# Mutating a nanobody against an NTF2-like domain

The surface this nanobody covers is a stretch of β-strand, the loop that follows it, and parts of a nearby loop and helix. It offers exposed backbone for hydrogen bonding alongside hydrophobic side chains. The target is an NTF2-like N-terminal transpeptidase domain-containing protein from Flavobacteriaceae. All structures and binding outcomes here are computed, not measured.

Target sequence: MKDKAKAIIEHFLNTWKSNNFTGMYELTQQTWKSKHSKKQFKKLLTIKGSNPSRLKSFKVTEIKEFMPTVYDADIVLMIGGNRKKVTARLVCETEPYKPSVDGEFGVNPISLIKNLY

Starting nanobody: QVKLEESGGGSVQAGGSLRLSCAASGHISDSDIAGWFRQVPGKEREGVARINSAYRLIWYADSVRDRFTISQDNAKNTVYLQMNSLKLEDTAIYYCTLYIPTPGSDWDFDEVWGQGTQVTVSS

Co-folded model of the target and the binder:
Amino acid sequence: MKDKAKAIIEHFLNTWKSNNFTGMYELTQQTWKSKHSKKQFKKLLTIKGSNPSRLKSFKVTEIKEFMPTVYDADIVLMIGGNRKKVTARLVCETEPYKPSVDGEFGVNPISLIKNLY
Amino acid sequence: QVKLEESGGGSVQAGGSLRLSCAASGHISDSDIAGWFRQVPGKEREGVARINSAYRLIWYADSVRDRFTISQDNAKNTVYLQMNSLKLEDTAIYYCTLYIPTPGSDWDFDEVWGQGTQVTVSS
């Protein structure tokens, strides 16, 4: 479980570094994705101007289990020349609103961005 | 806002048992996450156990797994922590927590916690 969560958060952050915001959206939590569009997701990442913020680099410093299906990743990010410490939540789901250890992890975008501003 | 009040703390010899209770002033929903954390003064808080009854999910810290049991009685709006085989390192202030889903948000929670109850384990 922890190794799967680590793989997904690293994939999500590497996809961000590549400016592939559509790919990032596909890696978001299924429940969140079921209620939100790619456009809404890109807007969440837009701190200033009309374009999503660019991630320069990151380091995942720790991953902790909150529940069997919920993991929190502590991350140091470099965005816009600033170092930010954030915690991103990952939820393992088979379908929207169906947490299960047999599912796939997705990144909850709200958990990530609430500490960027 | 729901208020939480912990009870059942006290002093016990190593190897002994205690049962903590956490009474909520309002309804605890099956969809809430109830839990316990502990803190030794001067150190960061440590999660101990968490339960979500709606999905039958339970989490334990590695340091307490197989010794502690969390349970929930929604009819009494009460959360329990049964602590068996207590060790000196279990000495701490124990806090009950409740994670209440924020309306219209997915896995975003309002966190509520009580004033704590002291558990002291002696040799």

Numbering is sequential along each chain, with no antibody scheme applied. Mutations are always in the binder.

At the start, the binder's R50 and W59 in CDR2 hydrogen-bond to the backbone of target F66 and E65, respectively, and both lie against target F66 and M67. Binder L57 covers target P68 and T69, Y55 meets target P99, and I33 in CDR1 touches target M67. In CDR3, Y99 rests on target F66, while D106 touches target T31 and forms a salt bridge with target K35.

Each design is built on the best design so far, and its mutations carry forward only if it does better.

## Design 1: Y99→I

With Y99→I, the binder's predicted hold on the target loosens sharply. The tyrosine lies against target F66, whereas the isoleucine variant cannot be placed reliably at all. Isoleucine is hydrophobic too, but it probably lacks the reach and flat ring needed here.

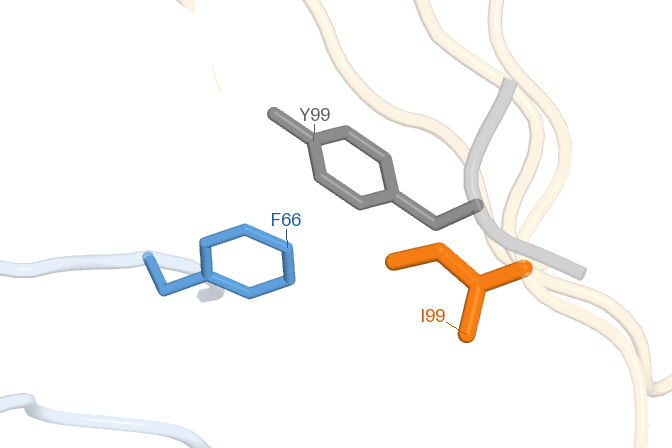
Y99→I beside target F66, with the old side chain in gray, the new one in orange and target residues in blue. Each close-up shows one of several predicted models, with close polar atoms joined by dashes; the text goes by what most predictions agree on, which may be fewer bonds.

## Design 2: R50→P/Y55→F/D106→L

Next to the starting design, R50→P/Y55→F/D106→L is predicted to bind far worse. No dependable complex emerges. Proline cannot reproduce the arginine's hydrogen bond to target F66, and leucine cannot pair with target K35. Phenylalanine keeps the ring that meets target P99, but the three effects can't be separated.

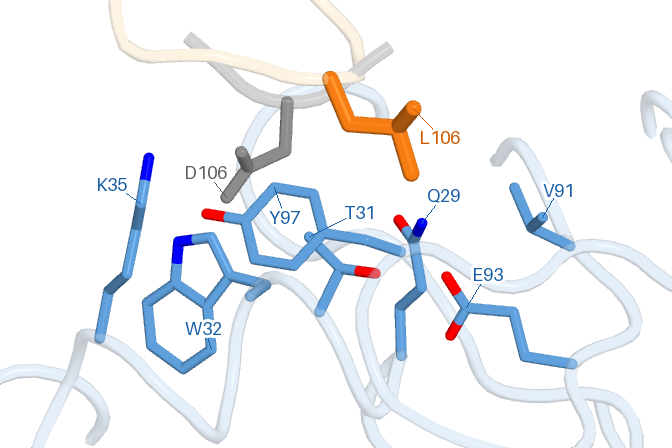
D106→L near target T31, K35 and Y97, with the variant laid onto the earlier design's pose.

## Design 3: D106→E

D106→E leaves predicted affinity about as it is. Glutamate keeps both the contact with target T31 and the salt bridge to target K35, so the extra methylene seems tolerated without adding anything. D106 stays.

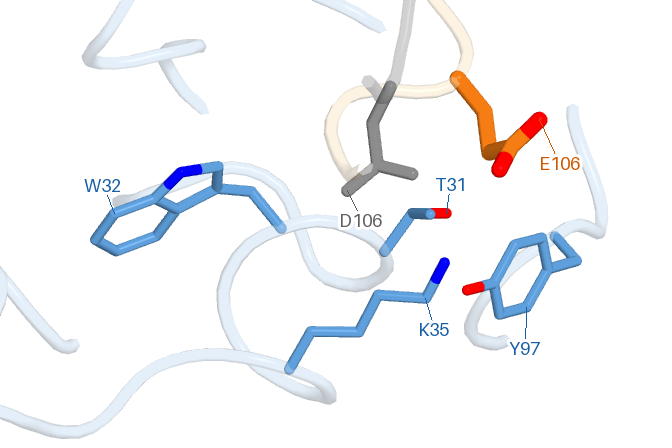
D106→E with target T31, W32, K35 and Y97.

## Design 4: Y55→R/W59→R

For Y55→R/W59→R, the computed consequence is a large loss of binding. The binding geometry becomes uncertain. The two original rings cover target P99 and E65 to M67, and flexible, charged arginines are probably poor substitutes on that largely nonpolar surface.

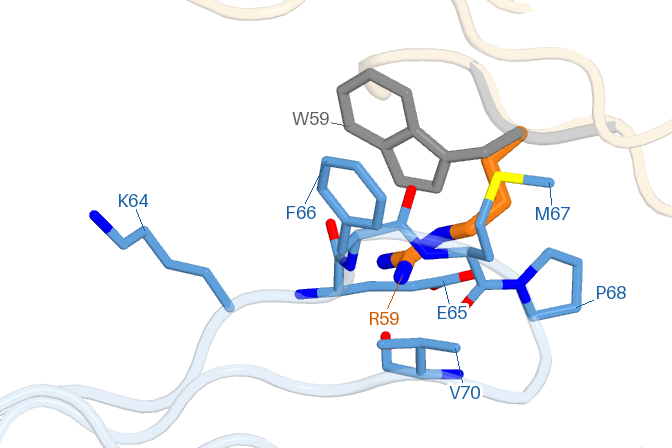
W59→R near target E65, F66 and M67, with the variant laid onto the earlier design's pose.

## Design 5: R50→M/L57→N/D106→Y

When R50→M/L57→N/D106→Y is introduced, predicted binding is greatly weakened. Again there is no trustworthy placement. Methionine cannot donate the hydrogen bond to target F66, asparagine puts a polar group by target P68, and tyrosine gives up the salt bridge to target K35. Any of these could contribute.

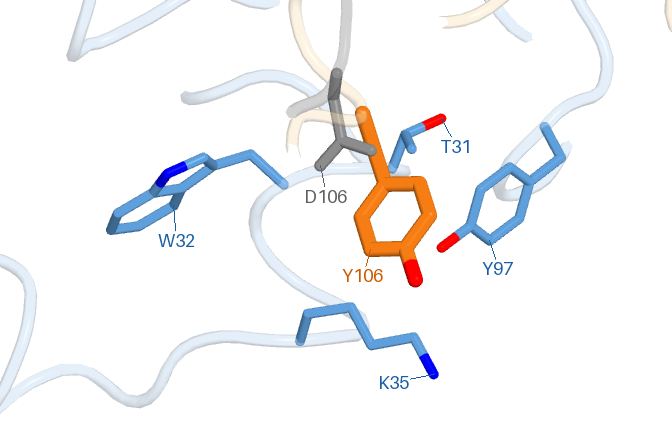
D106→Y with target T31, W32, K35 and Y97.

## Design 6: S105→F/E111→Q

With S105→F/E111→Q, the modelled hold on the target tightens. Serine 105 in CDR3 has no consistent partner, but phenylalanine reaches target I110, and binder D106 gains a hydrogen bond to target Q29. Binder contacts around target F66, M67 and T69 also reshuffle.

The new hydrophobic contact is a plausible explanation. Neither residue at binder position 111 makes lasting contact, though removing its charge could matter indirectly. Both mutations carry forward.

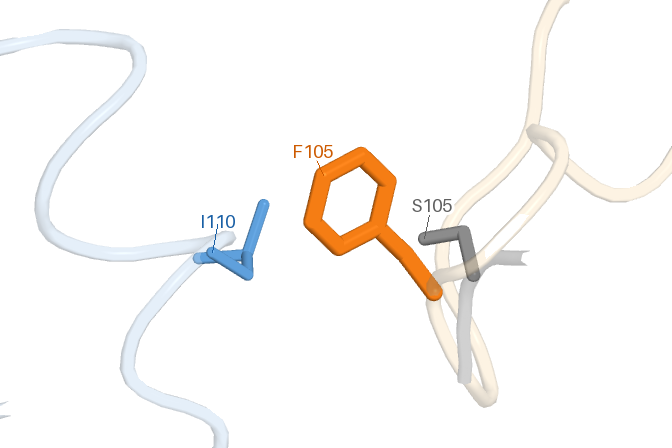
S105→F beside target I110.

## Design 7: F105→D/D106→E

Compared with design 6, the F105→D/D106→E variant is expected to bind worse. Aspartate 105 trades the contact with target I110 for a hydrogen bond to target N108. Position 106 moves from target Q29, T31 and N108 to target Y97. Since D106→E was neutral earlier, losing the ring is the likelier cause.

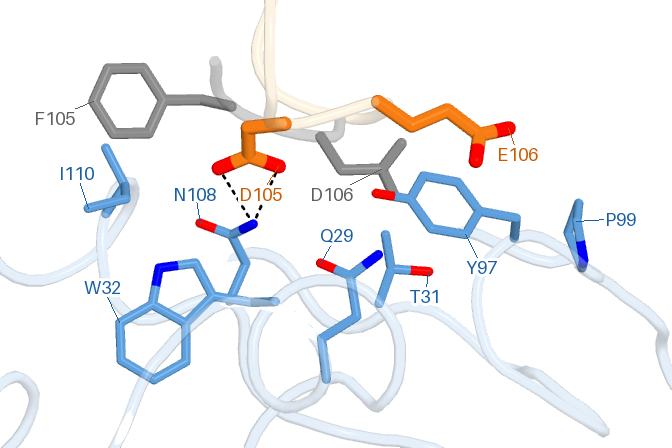
F105→D/D106→E among target Q29, T31, Y97, N108 and I110.

## Design 8: I33→V/I58→S/F105→R

I33→V/I58→S/F105→R weakens predicted affinity. Valine 33 keeps the isoleucine's contact with target F66, and position 58 only grazes target M67 and P68 either way. Arginine 105 finds no stable partner in place of target I110, and binder L57 leaves target M67. The lost ring is again a suspect.

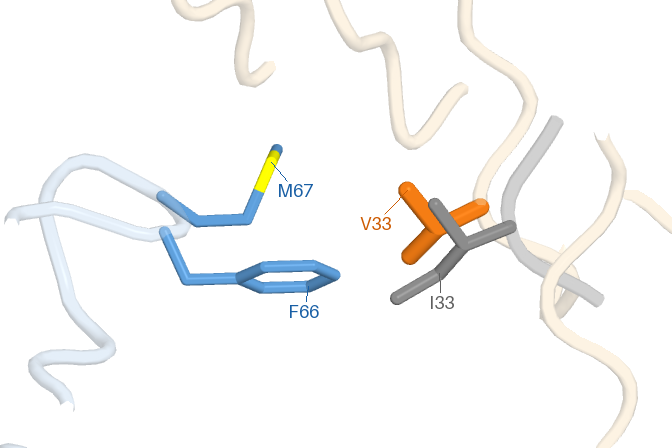
I33→V beside target F66 and M67.

## Design 9: R50→W/Y55→F/Y99→F

The predicted result of R50→W/Y55→F/Y99→F is a large drop in binding. The model no longer settles on a complex. Both tyrosines lose only a hydroxyl, while position 50 swaps the arginine bonded to target F66 for a rigid, bulky ring. That looks the most disruptive change, but it isn't tested alone.

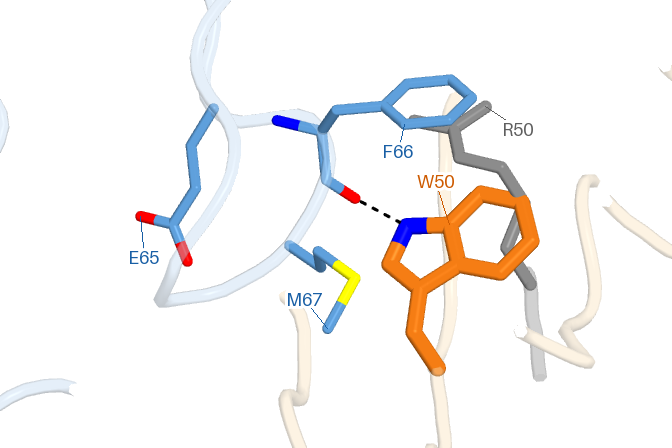
R50→W with target E65, F66 and M67.

## Design 10: F105→W

When F105→W goes into the best design so far, predicted binding is essentially unchanged. The larger ring lies on target Y97 instead of I110, while binder D106 loses target Q29 and T31. The gains and losses may simply cancel, and F105 stays.

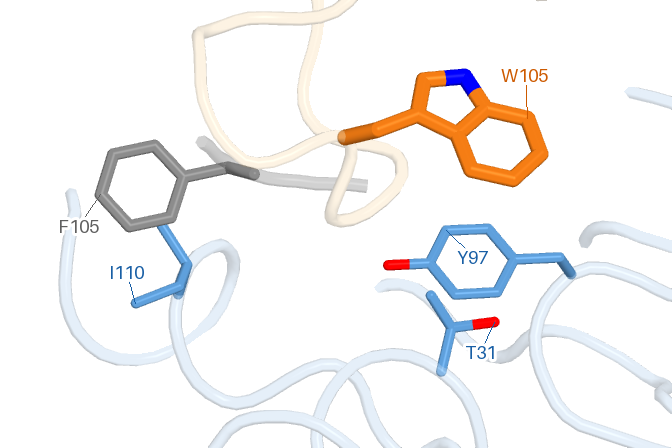
F105→W among target T31, Y97 and I110.

## Design 11: A34→L

With A34→L, the predicted grip on the target tightens. Neither side chain at this CDR1 position makes lasting contact, yet the binder settles differently. Its Y55 gains a hydrogen bond to the backbone of target Y97, R50 regains target M67, and L57 moves from target M67 to T69. Binder F105 leaves target I110, and D106 loses its bond to target Q29.

The effect is presumably indirect, perhaps through packing inside the nanobody that repositions its loops. L34 carries forward.

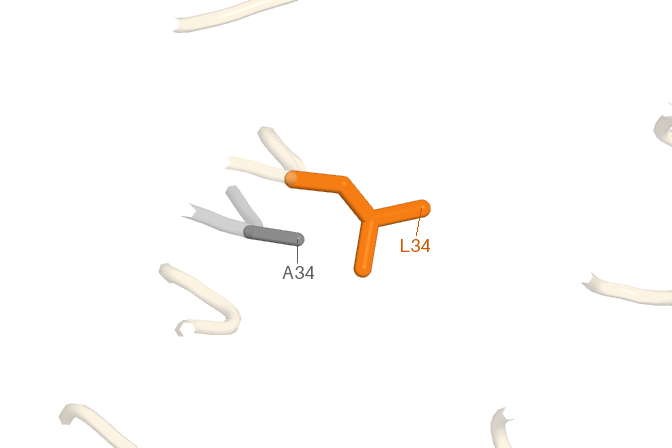
A34→L, with no target residue close enough to be drawn.

## Design 12: R50→Y/Y55→W/I58→W

Against design 11, the R50→Y/Y55→W/I58→W variant is predicted to bind far worse. No reliable arrangement is found. The mutations replace the side chains bonded to the backbone of target F66 and Y97, and add bulk beside target M67 and P68. Lost bonds and crowding are both plausible causes.

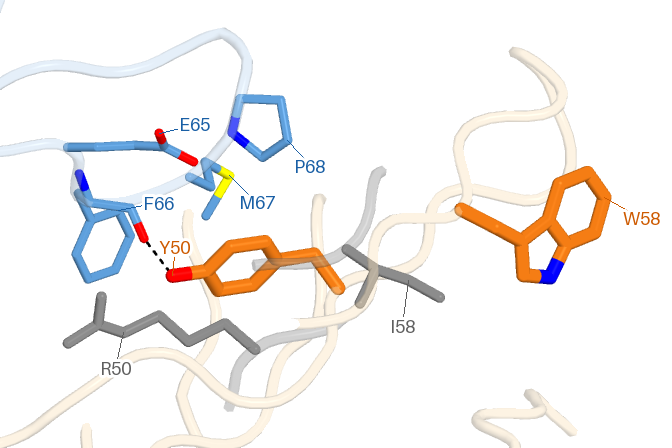
R50→Y/I58→W along target E65, F66, M67 and P68.

## Design 13: I33→M/L57→M/F109→L

I33→M/L57→M/F109→L greatly weakens computed affinity. Methionine 33 adds target F66 to its M67 contact, and methionine 57 gives up target P68 while reaching M67 and P99. Position 109 in CDR3, previously just brushing target F66 and R89, now meets target I110 and K114. These contacts don't explain the drop, so touching more residues is no guarantee of a better fit.

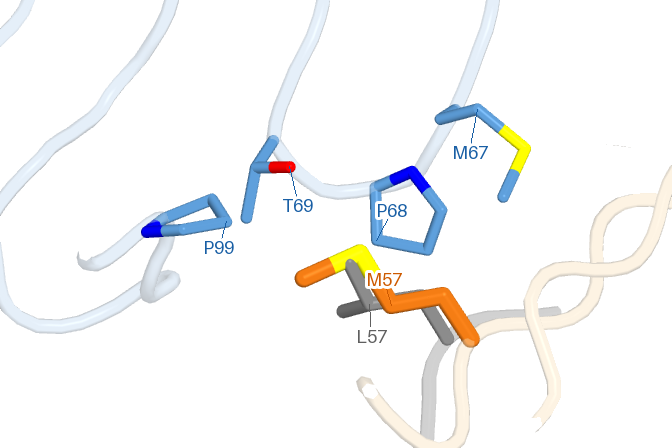
L57→M among target M67, P68, T69 and P99.

## Design 14: I51→S/D108→S/F109→L

For I51→S/D108→S/F109→L, the prediction is a large loss of binding. Serine 108 gives up the aspartate's salt bridge to target K114 and puts little in its place. Positions 51 and 109 remain marginal to the interface, but their smaller side chains may support the loops less well. F109→L is shared with design 13, which makes it suspect without isolating it.

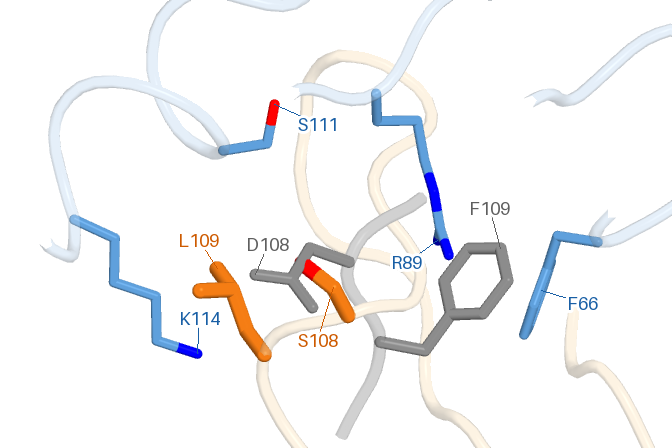
D108→S/F109→L near target F66, R89, S111 and K114.

## Design 15: N52→M

When N52→M is introduced, modelled binding is weakened. Asparagine only skims target M67, methionine skims target M67 and P99, and binder D106 even regains its salt bridge to target K35. The contacts don't account for the loss, though asparagine may help shape CDR2.

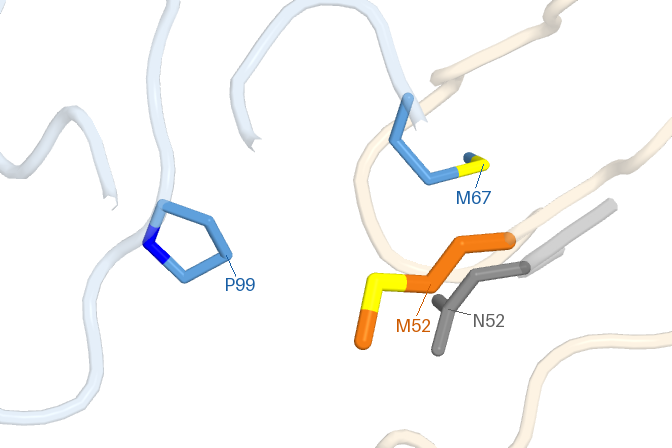
N52→M near target M67 and P99.

## Design 16: I51→F

With I51→F, the predicted hold loosens. Position 51 hardly reaches target M67 with either side chain, but the binder reseats. Its Y55 loses the hydrogen bond to target Y97, L57 slides from target T69 to M67, and W107 picks up target V70. The ring may disturb the CDR2 placement seen with L34.

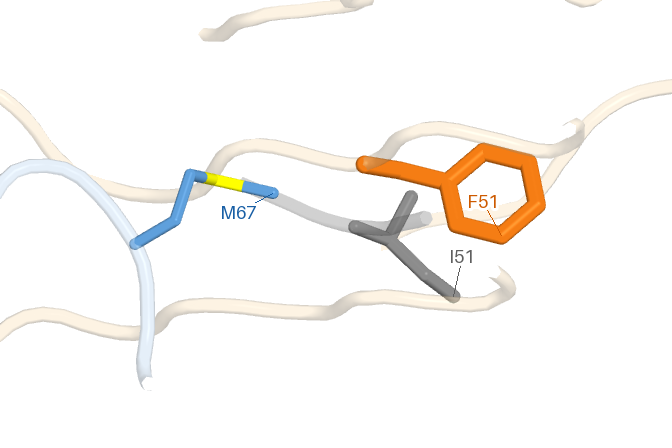
I51→F near target M67.

## Design 17: F105→W/D106→S/D108→L

Next to the best design so far, F105→W/D106→S/D108→L is predicted to bind better. Tryptophan keeps the contacts that F105 now makes with target T31 and Y97, and the backbone at binder positions 104 and 105 gains hydrogen bonds to target Q29. Position 106 leaves target I110 for N108, and its backbone bonds to target R89.

Leucine 108 trades the salt bridge to target K114 for nonpolar contact with target R89, S111 and K114. Arginine and lysine have long hydrocarbon stems, which can suit a leucine. No single mutation can take the credit, and all three carry forward.

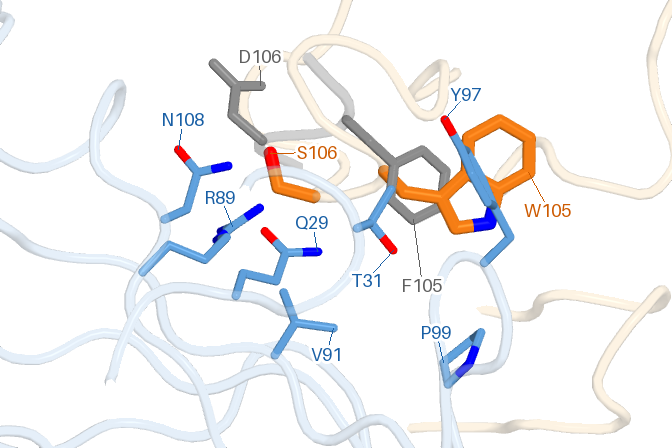
F105→W/D106→S among target Q29, T31, R89, Y97 and N108.

## Design 18: W105→F/L108→D

W105→F/L108→D sharply weakens predicted affinity relative to design 17. Phenylalanine moves to target W32 and I110, and aspartate only skirts the patch that leucine covered. The CDR3 backbone bonds to target Q29 go, as does the one from S106 to target R89. New contacts from binder W107 and F109 don't compensate. S106 is still present, so it apparently needs W105, L108 or both.

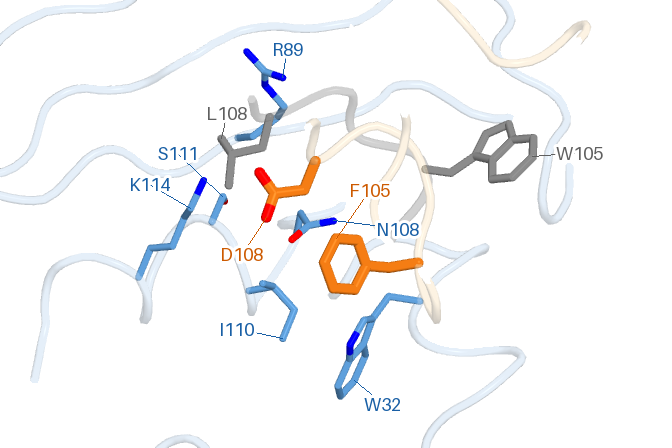
W105→F/L108→D near target W32, R89, I110 and K114, with the old binder laid onto the new pose.

## Design 19: P103→L/W105→Q

The computed consequence of P103→L/W105→Q is a large loss of binding. Leucine 103 loses the proline's contact with target I110, while glutamine 105 moves there from target T31 and Y97. The bonds to target Q29 disappear, and binder L108 leaves target R89 and K114. Removing both a rigid proline and a large ring probably unsettles CDR3.

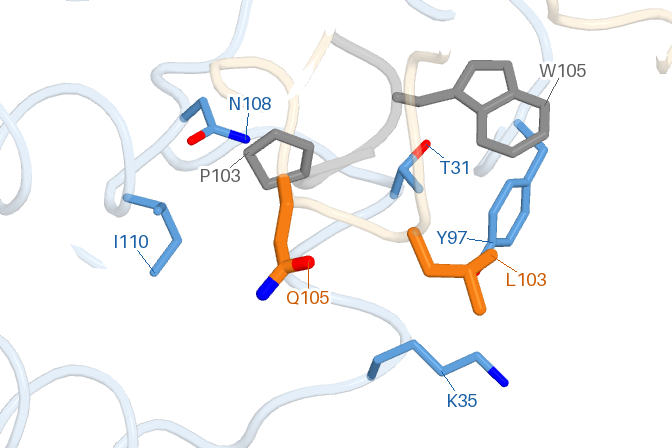
P103→L/W105→Q near target T31, Y97 and I110, with the old binder laid onto the new pose.

## What this target wants from a binder

The best overall is design 17, which carries A34→L/S105→W/D106→S/D108→L/E111→Q. It is predicted to bind far better than the starting nanobody, and its interface is modelled with confidence.

Final sequence: QVKLEESGGGSVQAGGSLRLSCAASGHISDSDILGWFRQVPGKEREGVARINSAYRLIWYADSVRDRFTISQDNAKNTVYLQMNSLKLEDTAIYYCTLYIPTPGWSWLFDQVWGQGTQVTVSS

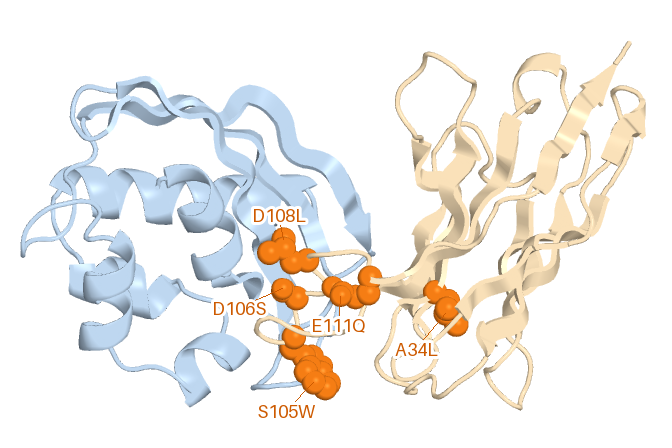
The final complex, with the target in pale blue, the binder in pale orange and side chains that differ from the start as orange spheres.

The predictions favor keeping the binder's original cover over target E65 to T69. R50 and W59 supply hydrogen bonds to the target backbone, I33 and L57 supply aliphatic contact, and Y99 puts a ring against target F66. Binder Y55 adds a ring on target P99 and a bond to the backbone of target Y97. Of these positions, only 99 is tested alone, so the others rest on combined mutations.

In CDR3, the predictions favor a large aromatic at 105, over target T31 and Y97, together with a small serine at 106 and a leucine at 108 against target R89 and K114. With P103 resting on target I110, this loop bonds through its backbone to target Q29 and R89. Just behind the interface, they favor leucine at binder position 34 and the original I51 and N52.

What they disfavor is replacing binder R50, putting isoleucine at 99, making 105 charged or polar, shrinking F109, or adding bulk at 51 and 52. Salt bridges to target K35 and K114 appear dispensable when CDR3 offers well-placed hydrophobic side chains and backbone hydrogen bonds instead.